# Nanobody mutations on the helical face of a Gemmiger HPt domain

The surface covered by this nanobody was a largely helical face of an HPt domain-containing protein from Gemmiger, where phenylalanine, leucine and isoleucine side chains lay alongside arginines and a few other polar residues. All structures and binding outcomes were computed, and none came from experiment.

Target sequence: MEIQQICSLLEIDWQACVSRFSGNEGLYRRFLFRFPQDETWEQLARAWEQQDIPGVERGAHTLKGIAANLGLARLQADSAAVVDAVRAGRTEELPALMEQLTASCRLAREILSQPVD

Starting nanobody sequence: QVQLVESGGGSVQAGGSLRLSCAASGYTDDISTYGWFRQAPGKEREGVAALHLLFNSAYYADSVKGRFTVSLDNAKNTVYLQMNSLKPEDTALYYCAAKEISFSKEISPSKFDYWGQGTQVTVSA

A model of the two together, with the target as the first chain:
């Protein structure tokens, strides 16, 4: 899969992300394609399965930071929504918010696991 | 294939300051984290400070917070540890370390891939 196709599918503004890395495109690229191997998703999913709400907040907050720095805007927004809901005590919203976060995280991990030309 | 060389260690009285330097060379493009560790005689190596390049954030052990500052000069590929208000318990061999690309902020010796030889810091009462 070509970089342009990945950027289109994940709505990545490549130049903005490289600028965030002070022009170090190589470092950005290496972090981006390492994302599918990051354990944060599995830790978050486990916390949600166990109804460990503090663990859900910590995992979502970590994903929000990773997504922000990698330019994964949808994942960033979905992660932020979970964090905001937990902090506000709106736990009744979490099943729907977690479903959205799961979908955006799985999509990003699947696309970024593809061979890159 | 990253080499790390520490310098700036020495002896100082309690309350004094030292600045450690760590020159990084070789293939540094895959480094996500630079860290400072220390080992006192008879003790295990422990994390002191670290800088994660993805998050542009610093970690400090509770025992050094407010006294130590980690920084990176990208142009020189040099990591610094500014140590202020030094105490006798800060006496140790200080190591620079580097971790290949990882999203983890975990500061454990087993998670770091490259190590310097260390520089001695001695703080007298």
């Amino acid at each position: 899969m070509e970089i342009q196709q990945i950027c289109s599918l994940l709505e990545i503004d490549w130049q903005a992300c490289v600028s965030r890395f002070s022009g170090n495109e190589g470092l950005y690229r290496r972090f981006l394609f390492r994302f599918p191997q990051d354990e944060t998703w599995e830790q978050l999913a486990r916390a949600w399965e166990q109804q460990d709400i503090p663990g859900v907040e910590r995992g979502a907050h970590t994903l929000k930071g990773i997504a922000a720095n990698l330019g994964l805007a949808r994942l960033q927004a979905d992660s932020a929504a979970v964090v905001d809901a937990v902090r506000a005590g709106r736990t009744e919203e979490l099943p729907a918010l977690m479903e959205q976060l799961t979908a955006s995280c799985r999509l990003a991990r699947e696309i970024l696991s593809q061979p890159v030309d | 294939q990253v080499q790390l060389v520490e310098s700036g260690g020495g002896s100082v009285q309690a309350g004094g300051s030292l600045r450690l330097s760590c020159a990084a060379s070789g293939y540094t493009d895959d480094i996500s984290t630079y860290g400072w560790f220390r080992q006192a005689p008879g003790k295990e190596r422990e994390g002191v400070a670290a800088l994660h390049l993805l998050f542009n954030s610093a970690y400090y052990a509770d025992s050094v917070k407010g006294r130590f500052t980690v920084s990176l000069d990208n142009a020189k590929n040099t990591v610094y540890l500014q140590m202020n208000s030094l105490k006798p318990e800060d006496t140790a061999l200080y190591y620079c370390a580097a971790k290949e690309i990882s999203f983890s902020k975990e500061i454990s010796p087993s998670k770091f891939d490259y190590w310097g030889q260390g520089t001695q810091v001695t703080v007298s009462a």

Residues were numbered sequentially along each chain, without an antibody numbering scheme. Every mutation was in the binder, and each variant was built on the running best and compared with it.

## CDR3 and the Arg30–Arg34 helix

Ile101→Tyr ranked far lower than the starting design. Ile101 had rested against target Arg30, Phe31 and Arg34, with a backbone hydrogen bond to Arg34. The variant could not be placed reliably on the target, so its contacts were unknown. A long, rigid ring may have fitted poorly in a space suited to a compact aliphatic group.

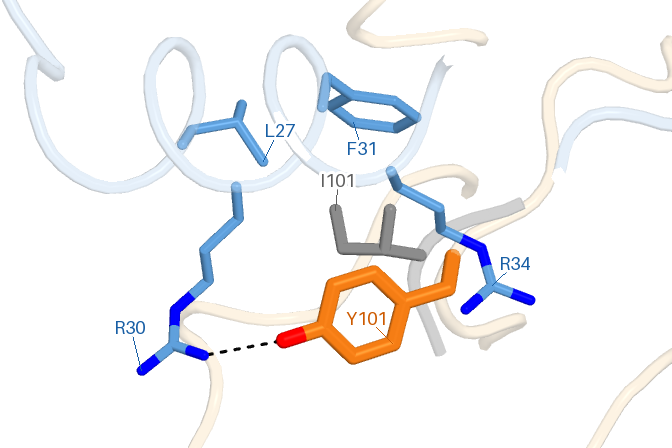
Ile101→Tyr beside target Leu27, Arg30, Phe31 and Arg34, with the old side chain gray, the new one orange and target residues blue. These views use one predicted model apiece and draw its polar contacts as dashes; some don't hold up in repeat predictions, and the text doesn't count them.

## CDR1 and CDR2 around Arg30, Phe21 and Asn69

Asp30→Asn/Leu54→Val came out far behind in the prediction. In CDR1, Asp30 had formed a salt bridge with target Arg30, while Leu54 in CDR2 had touched target Phe21, Phe31 and Asn69. No dependable binding arrangement emerged. Asparagine removed the charge and valine shortened the hydrophobic reach, and either could have been responsible.

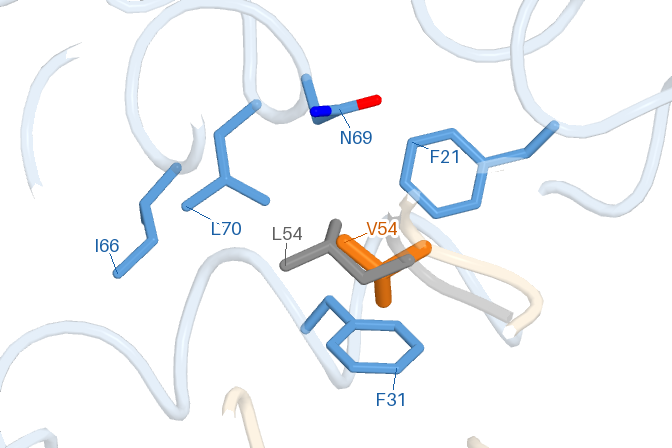
Leu54→Val with target Phe21, Phe31, Ile66, Asn69 and Leu70.

Leu54→Lys was strongly disfavored by the calculation. Leucine's contacts with target Phe21, Phe31 and Asn69 gave way to an uncertain placement of the whole binder. Burying a charged amine in this mostly nonpolar pocket would probably have been costly.

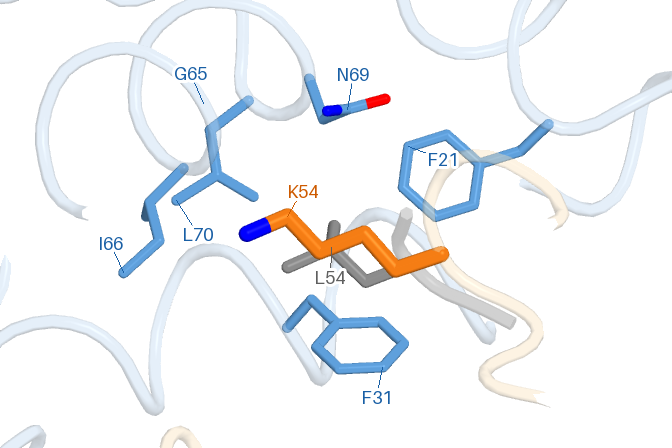
Leu54→Lys, laid onto the earlier design's pose, with target Phe21, Phe31, Gly65, Ile66, Asn69 and Leu70.

With Leu54→Ile, predicted binding was much weaker. Isoleucine still met target Phe21 and Phe31 but touched Leu70 in place of Asn69, and binder His52 lost its contact with Phe31. Because the two side chains are isomers, the result suggested that shape mattered: branching next to the backbone may have changed how the loop sat.

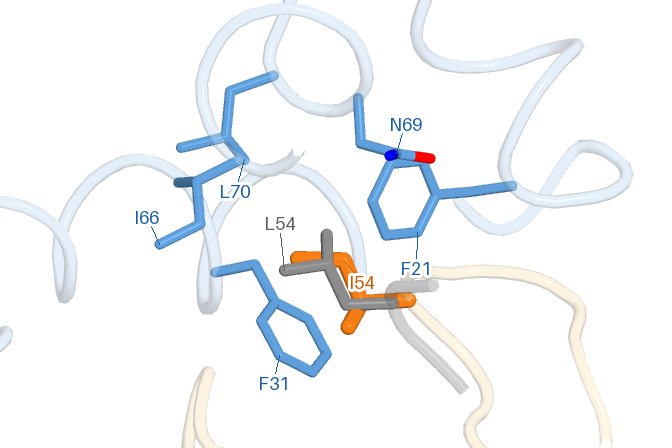
Leu54→Ile with target Phe21, Phe31, Ile66, Asn69 and Leu70.

Phe55→Tyr ranked higher and became the running best. This CDR2 phenylalanine had lain against target Ile66, whereas tyrosine only grazed Gly65, Ile66 and Asn69. The contacts did not explain the gain, although a hydroxyl might have suited a partly exposed position at the edge of the interface.

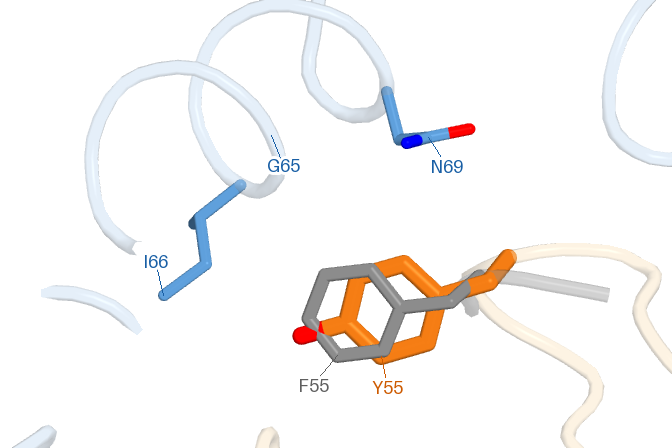
Phe55→Tyr with target Gly65, Ile66 and Asn69.

Leu54→Asn came out behind the new running best. Asparagine kept the contacts with target Phe21 and Phe31 and formed hydrogen bonds to Asn69, including through the backbone. Elsewhere, binder Asp30 gained a salt bridge to target Arg34 and Tyr55 settled against Asn69, while His52 left Phe31. The added polar interactions apparently did not repay the loss of leucine's nonpolar surface, though this amide, branched like leucine, suffered a milder setback than isoleucine had.

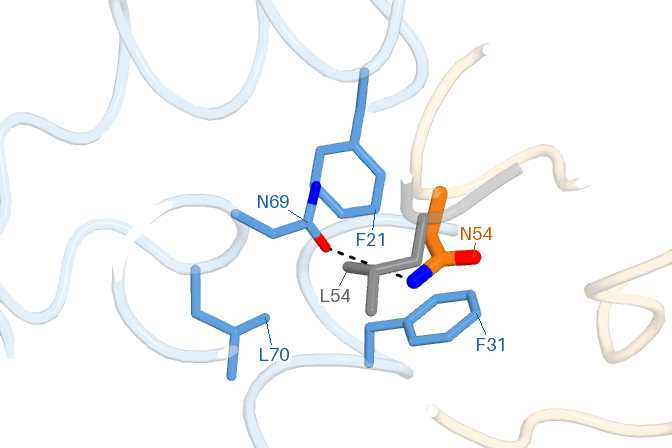
Leu54→Asn with target Phe21, Phe31, Asn69 and Leu70.

Tyr55→Met fell far behind in the prediction. Methionine leaned on target Ile66, replacing tyrosine's glancing contacts with Gly65, Ile66 and Asn69. Binder Asp30 again gained a salt bridge to Arg34, and His52 again lost Phe31. These changes did not account for the size of the drop, but nonpolar contact with Ile66 was evidently insufficient by itself.

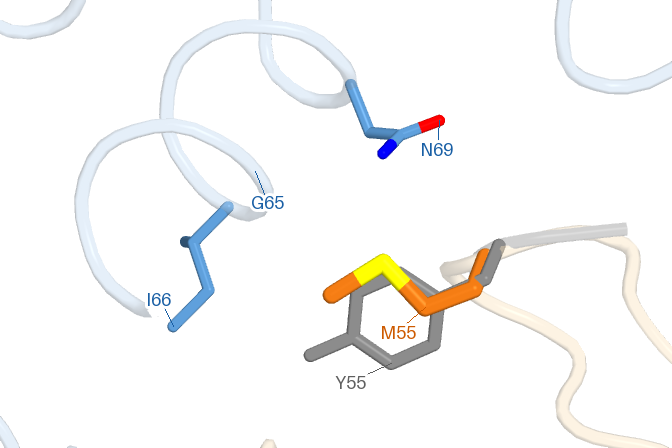
Tyr55→Met with target Gly65, Ile66 and Asn69.

## The loops around Phe31 and Leu27

Ser32→Asn/Ile101→Glu ranked far lower. Ser32 in CDR1 had sat against target Phe31, and Ile101 against Arg30, Phe31 and Arg34, but the variant had no trustworthy pose. Glutamate might have seemed complementary to the arginines, yet it also brought a charge next to an aromatic ring. Its effect could not be separated from that of the larger side chain at position 32.

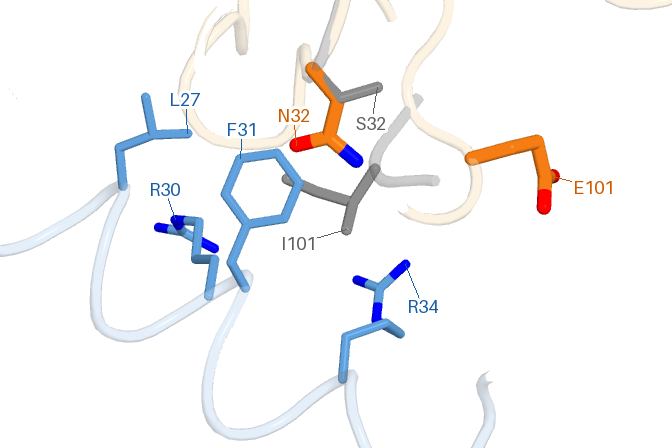
Ser32→Asn/Ile101→Glu, laid onto the earlier design's pose, with target Leu27, Arg30, Phe31 and Arg34.

Thr33→Ser/Leu53→Phe was favored by the calculation, and both mutations were carried forward with Tyr55. Neither threonine nor serine at position 33 in CDR1 touched the target consistently. At position 53 in CDR2, phenylalanine contacted target Leu27, as leucine had. The broader ring may have covered Leu27 better, or serine may have eased the packing of the loops, but neither mutation was tested alone. In this running best, Tyr55 rested on target Ile66 and Leu54 also reached Leu70.

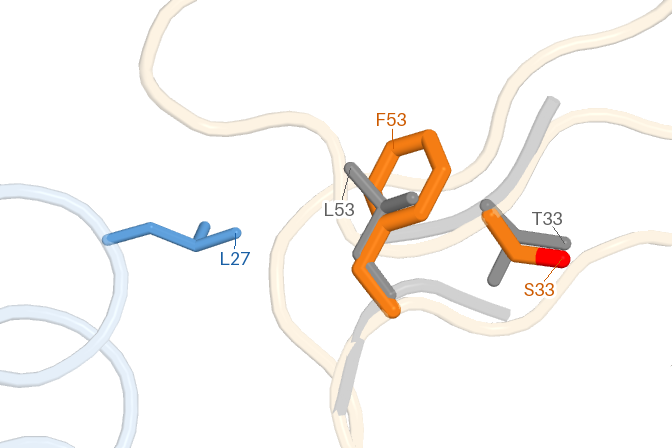
Thr33→Ser/Leu53→Phe with target Leu27.

## CDR2 and CDR3 around Ile66 and Leu70

Predicted binding was much weaker for Tyr55→Phe/Phe103→Trp. Tyr55 had contacted target Ile66, and Phe103 in CDR3 had occupied a pocket lined by Phe31, Arg34, Phe35, Asp38, Ile66 and Leu70. The calculation did not settle on a convincing complex. Tryptophan may have been too large for the pocket, although the variant also undid the favorable mutation at position 55.

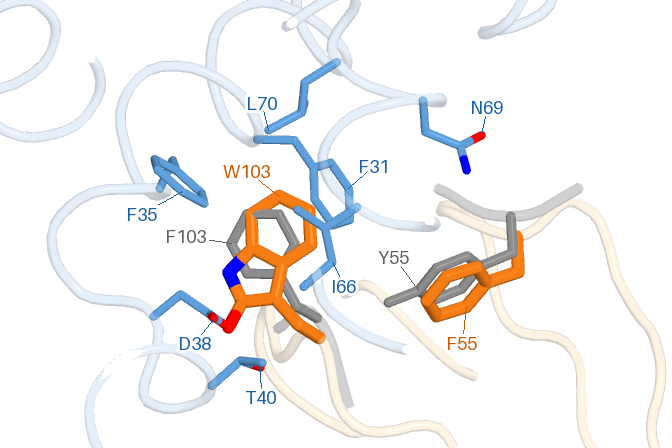
Tyr55→Phe/Phe103→Trp with target Phe31, Phe35, Asp38, Thr40, Ile66, Asn69 and Leu70.

Ile101→Leu/Phe103→Leu ranked about level with the running best and was not retained. Leu101 preserved the contacts with target Arg30, Phe31 and Arg34, including the backbone hydrogen bond. Leu103 kept phenylalanine's partners except Leu70, and binder Phe53 gained contact with Phe31. In this combination, aliphatic side chains appeared adequate at both CDR3 positions.

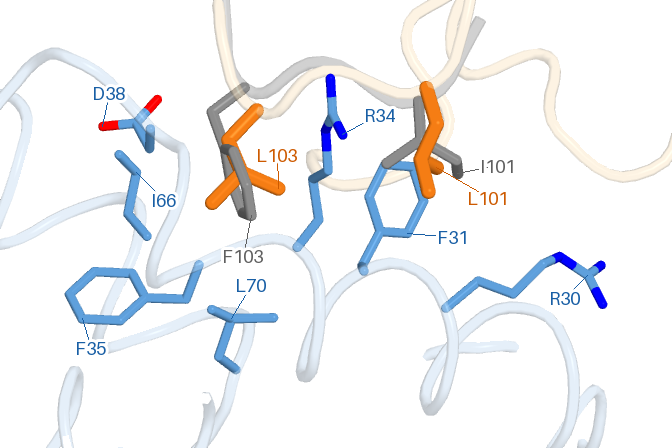
Ile101→Leu/Phe103→Leu with target Arg30, Phe31, Arg34, Phe35, Asp38, Ile66 and Leu70.

The calculation strongly disfavored Leu54→Glu/Tyr55→Trp. Leu54 had been nestled among target Phe21, Phe31, Asn69 and Leu70, with Tyr55 on Ile66, and the variant's position on the target was unresolved. A poorly tolerated charge at position 54 would agree with the lysine result, but the bulk of tryptophan could also have contributed.

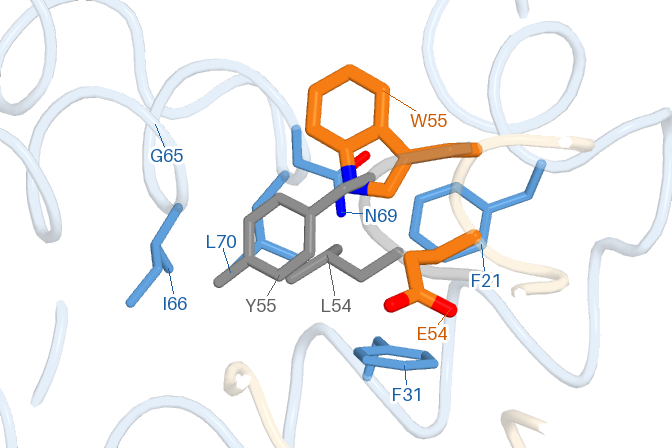
Leu54→Glu/Tyr55→Trp with target Phe21, Phe31, Gly65, Ile66, Asn69 and Leu70.

Ser32→Arg/Tyr55→Phe came out far behind in the prediction. The original residues had touched target Phe31 and Ile66, respectively, and no reliable contacts could be assigned to their replacements. Arginine may have crowded Phe31 or been repelled by the target's nearby arginines. The simultaneous loss of the tyrosine hydroxyl left the cause ambiguous.

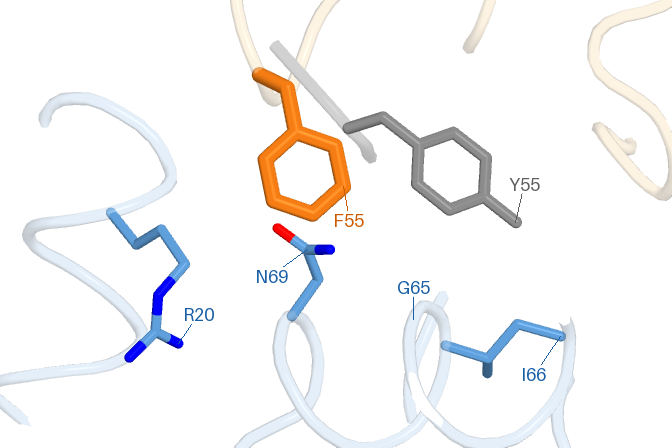
Tyr55→Phe, laid onto the earlier design's pose, with target Arg20, Gly65, Ile66 and Asn69.

Ile31→Val/Tyr55→Asp left predicted binding essentially unchanged, and the running best stood. Valine in CDR1 brushed target Leu27, as isoleucine had. Aspartate gave up tyrosine's contact with Ile66 and only skimmed Asn69, while binder His52 lost Phe31 and Leu54 lost Phe21 and Leu70. The contacts did not explain why these losses cost so little, and the result cautioned against blaming earlier declines on His52 alone. Position 55 did not require a ring in this combination, and its preference may instead have been for a polar tip.

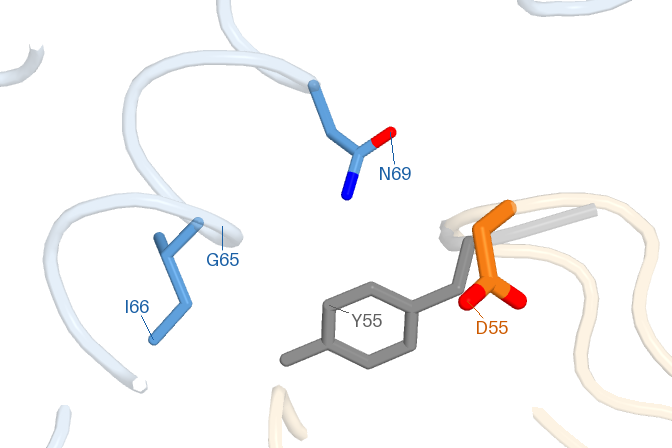
Tyr55→Asp with target Gly65, Ile66 and Asn69.

Phe103→Ser ranked far lower. Serine made a hydrogen bond to target Asp38 and still touched Ile66, but phenylalanine's contacts with Phe31, Arg34, Phe35 and Leu70 were gone. Binder Ile101 also lost its backbone hydrogen bond to Arg34. Given the tolerance of leucine, the likely problem was too little nonpolar volume to fill the pocket and steady CDR3.

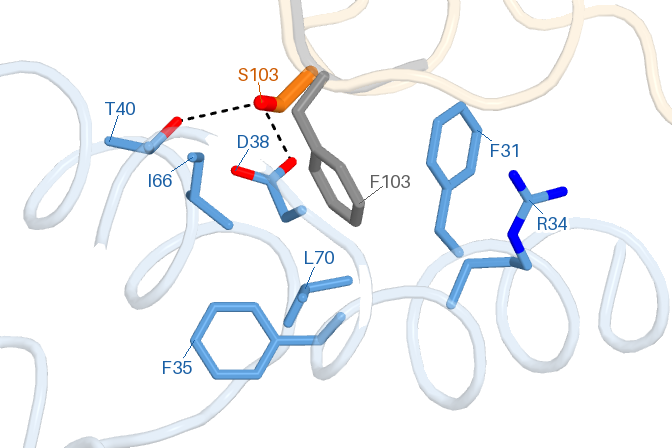
Phe103→Ser with target Phe31, Arg34, Phe35, Asp38, Thr40, Ile66 and Leu70.

## The complete interface

The best design overall carried Thr33→Ser/Leu53→Phe/Phe55→Tyr. It ranked far above the starting design, and its interface was predicted with confidence.

Final nanobody sequence: QVQLVESGGGSVQAGGSLRLSCAASGYTDDISSYGWFRQAPGKEREGVAALHFLYNSAYYADSVKGRFTVSLDNAKNTVYLQMNSLKPEDTALYYCAAKEISFSKEISPSKFDYWGQGTQVTVSA

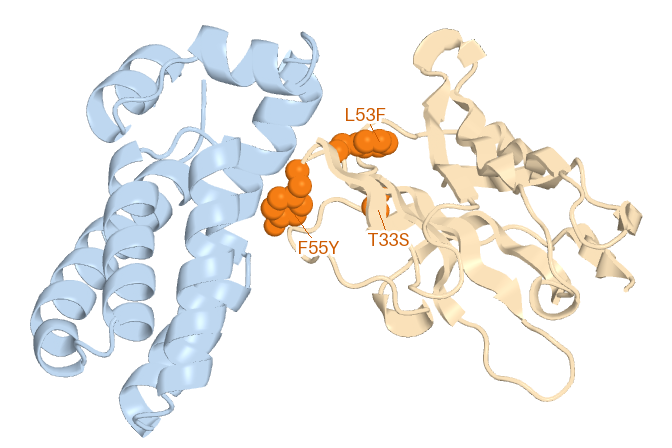
The whole final complex, with the target pale blue, the binder pale orange and the side chains that differ from the start as orange spheres.

The predictions favored a nonpolar core around target Phe31, carried by binder positions 54, 101 and 103. Position 54 preferred leucine, against target Phe21, Phe31, Asn69 and Leu70, over every alternative tried. Position 101 suited isoleucine or leucine, with a backbone hydrogen bond to target Arg34. Position 103 suited phenylalanine, or leucine when paired with Leu101, in the pocket bordered by target Phe35, Ile66 and Leu70.

Around this core, the favored design used Phe53 on target Leu27, introduced together with Ser33, and Tyr55 beside target Ile66, where aspartate was also tolerated alongside Val31. Binder Ser32 and His52 lay against Phe31. Binder Asp29 and Asp30 held target Arg30 through a backbone hydrogen bond and a salt bridge, respectively, and binder Asn56 hydrogen-bonded to the backbone of target Arg20. None of these supporting contacts was tested in isolation.

The calculations argued against lysine, asparagine or isoleucine at position 54, tyrosine at 101, serine at 103 and methionine at 55. Larger residues at 32, neutralized Asp30, valine at 54, glutamate at 54 or 101 and tryptophan at 55 or 103 were also suspect, though seen only in paired mutations. Above all, the predictions disfavored trading well-fitted nonpolar side chains in the core for new hydrogen bonds.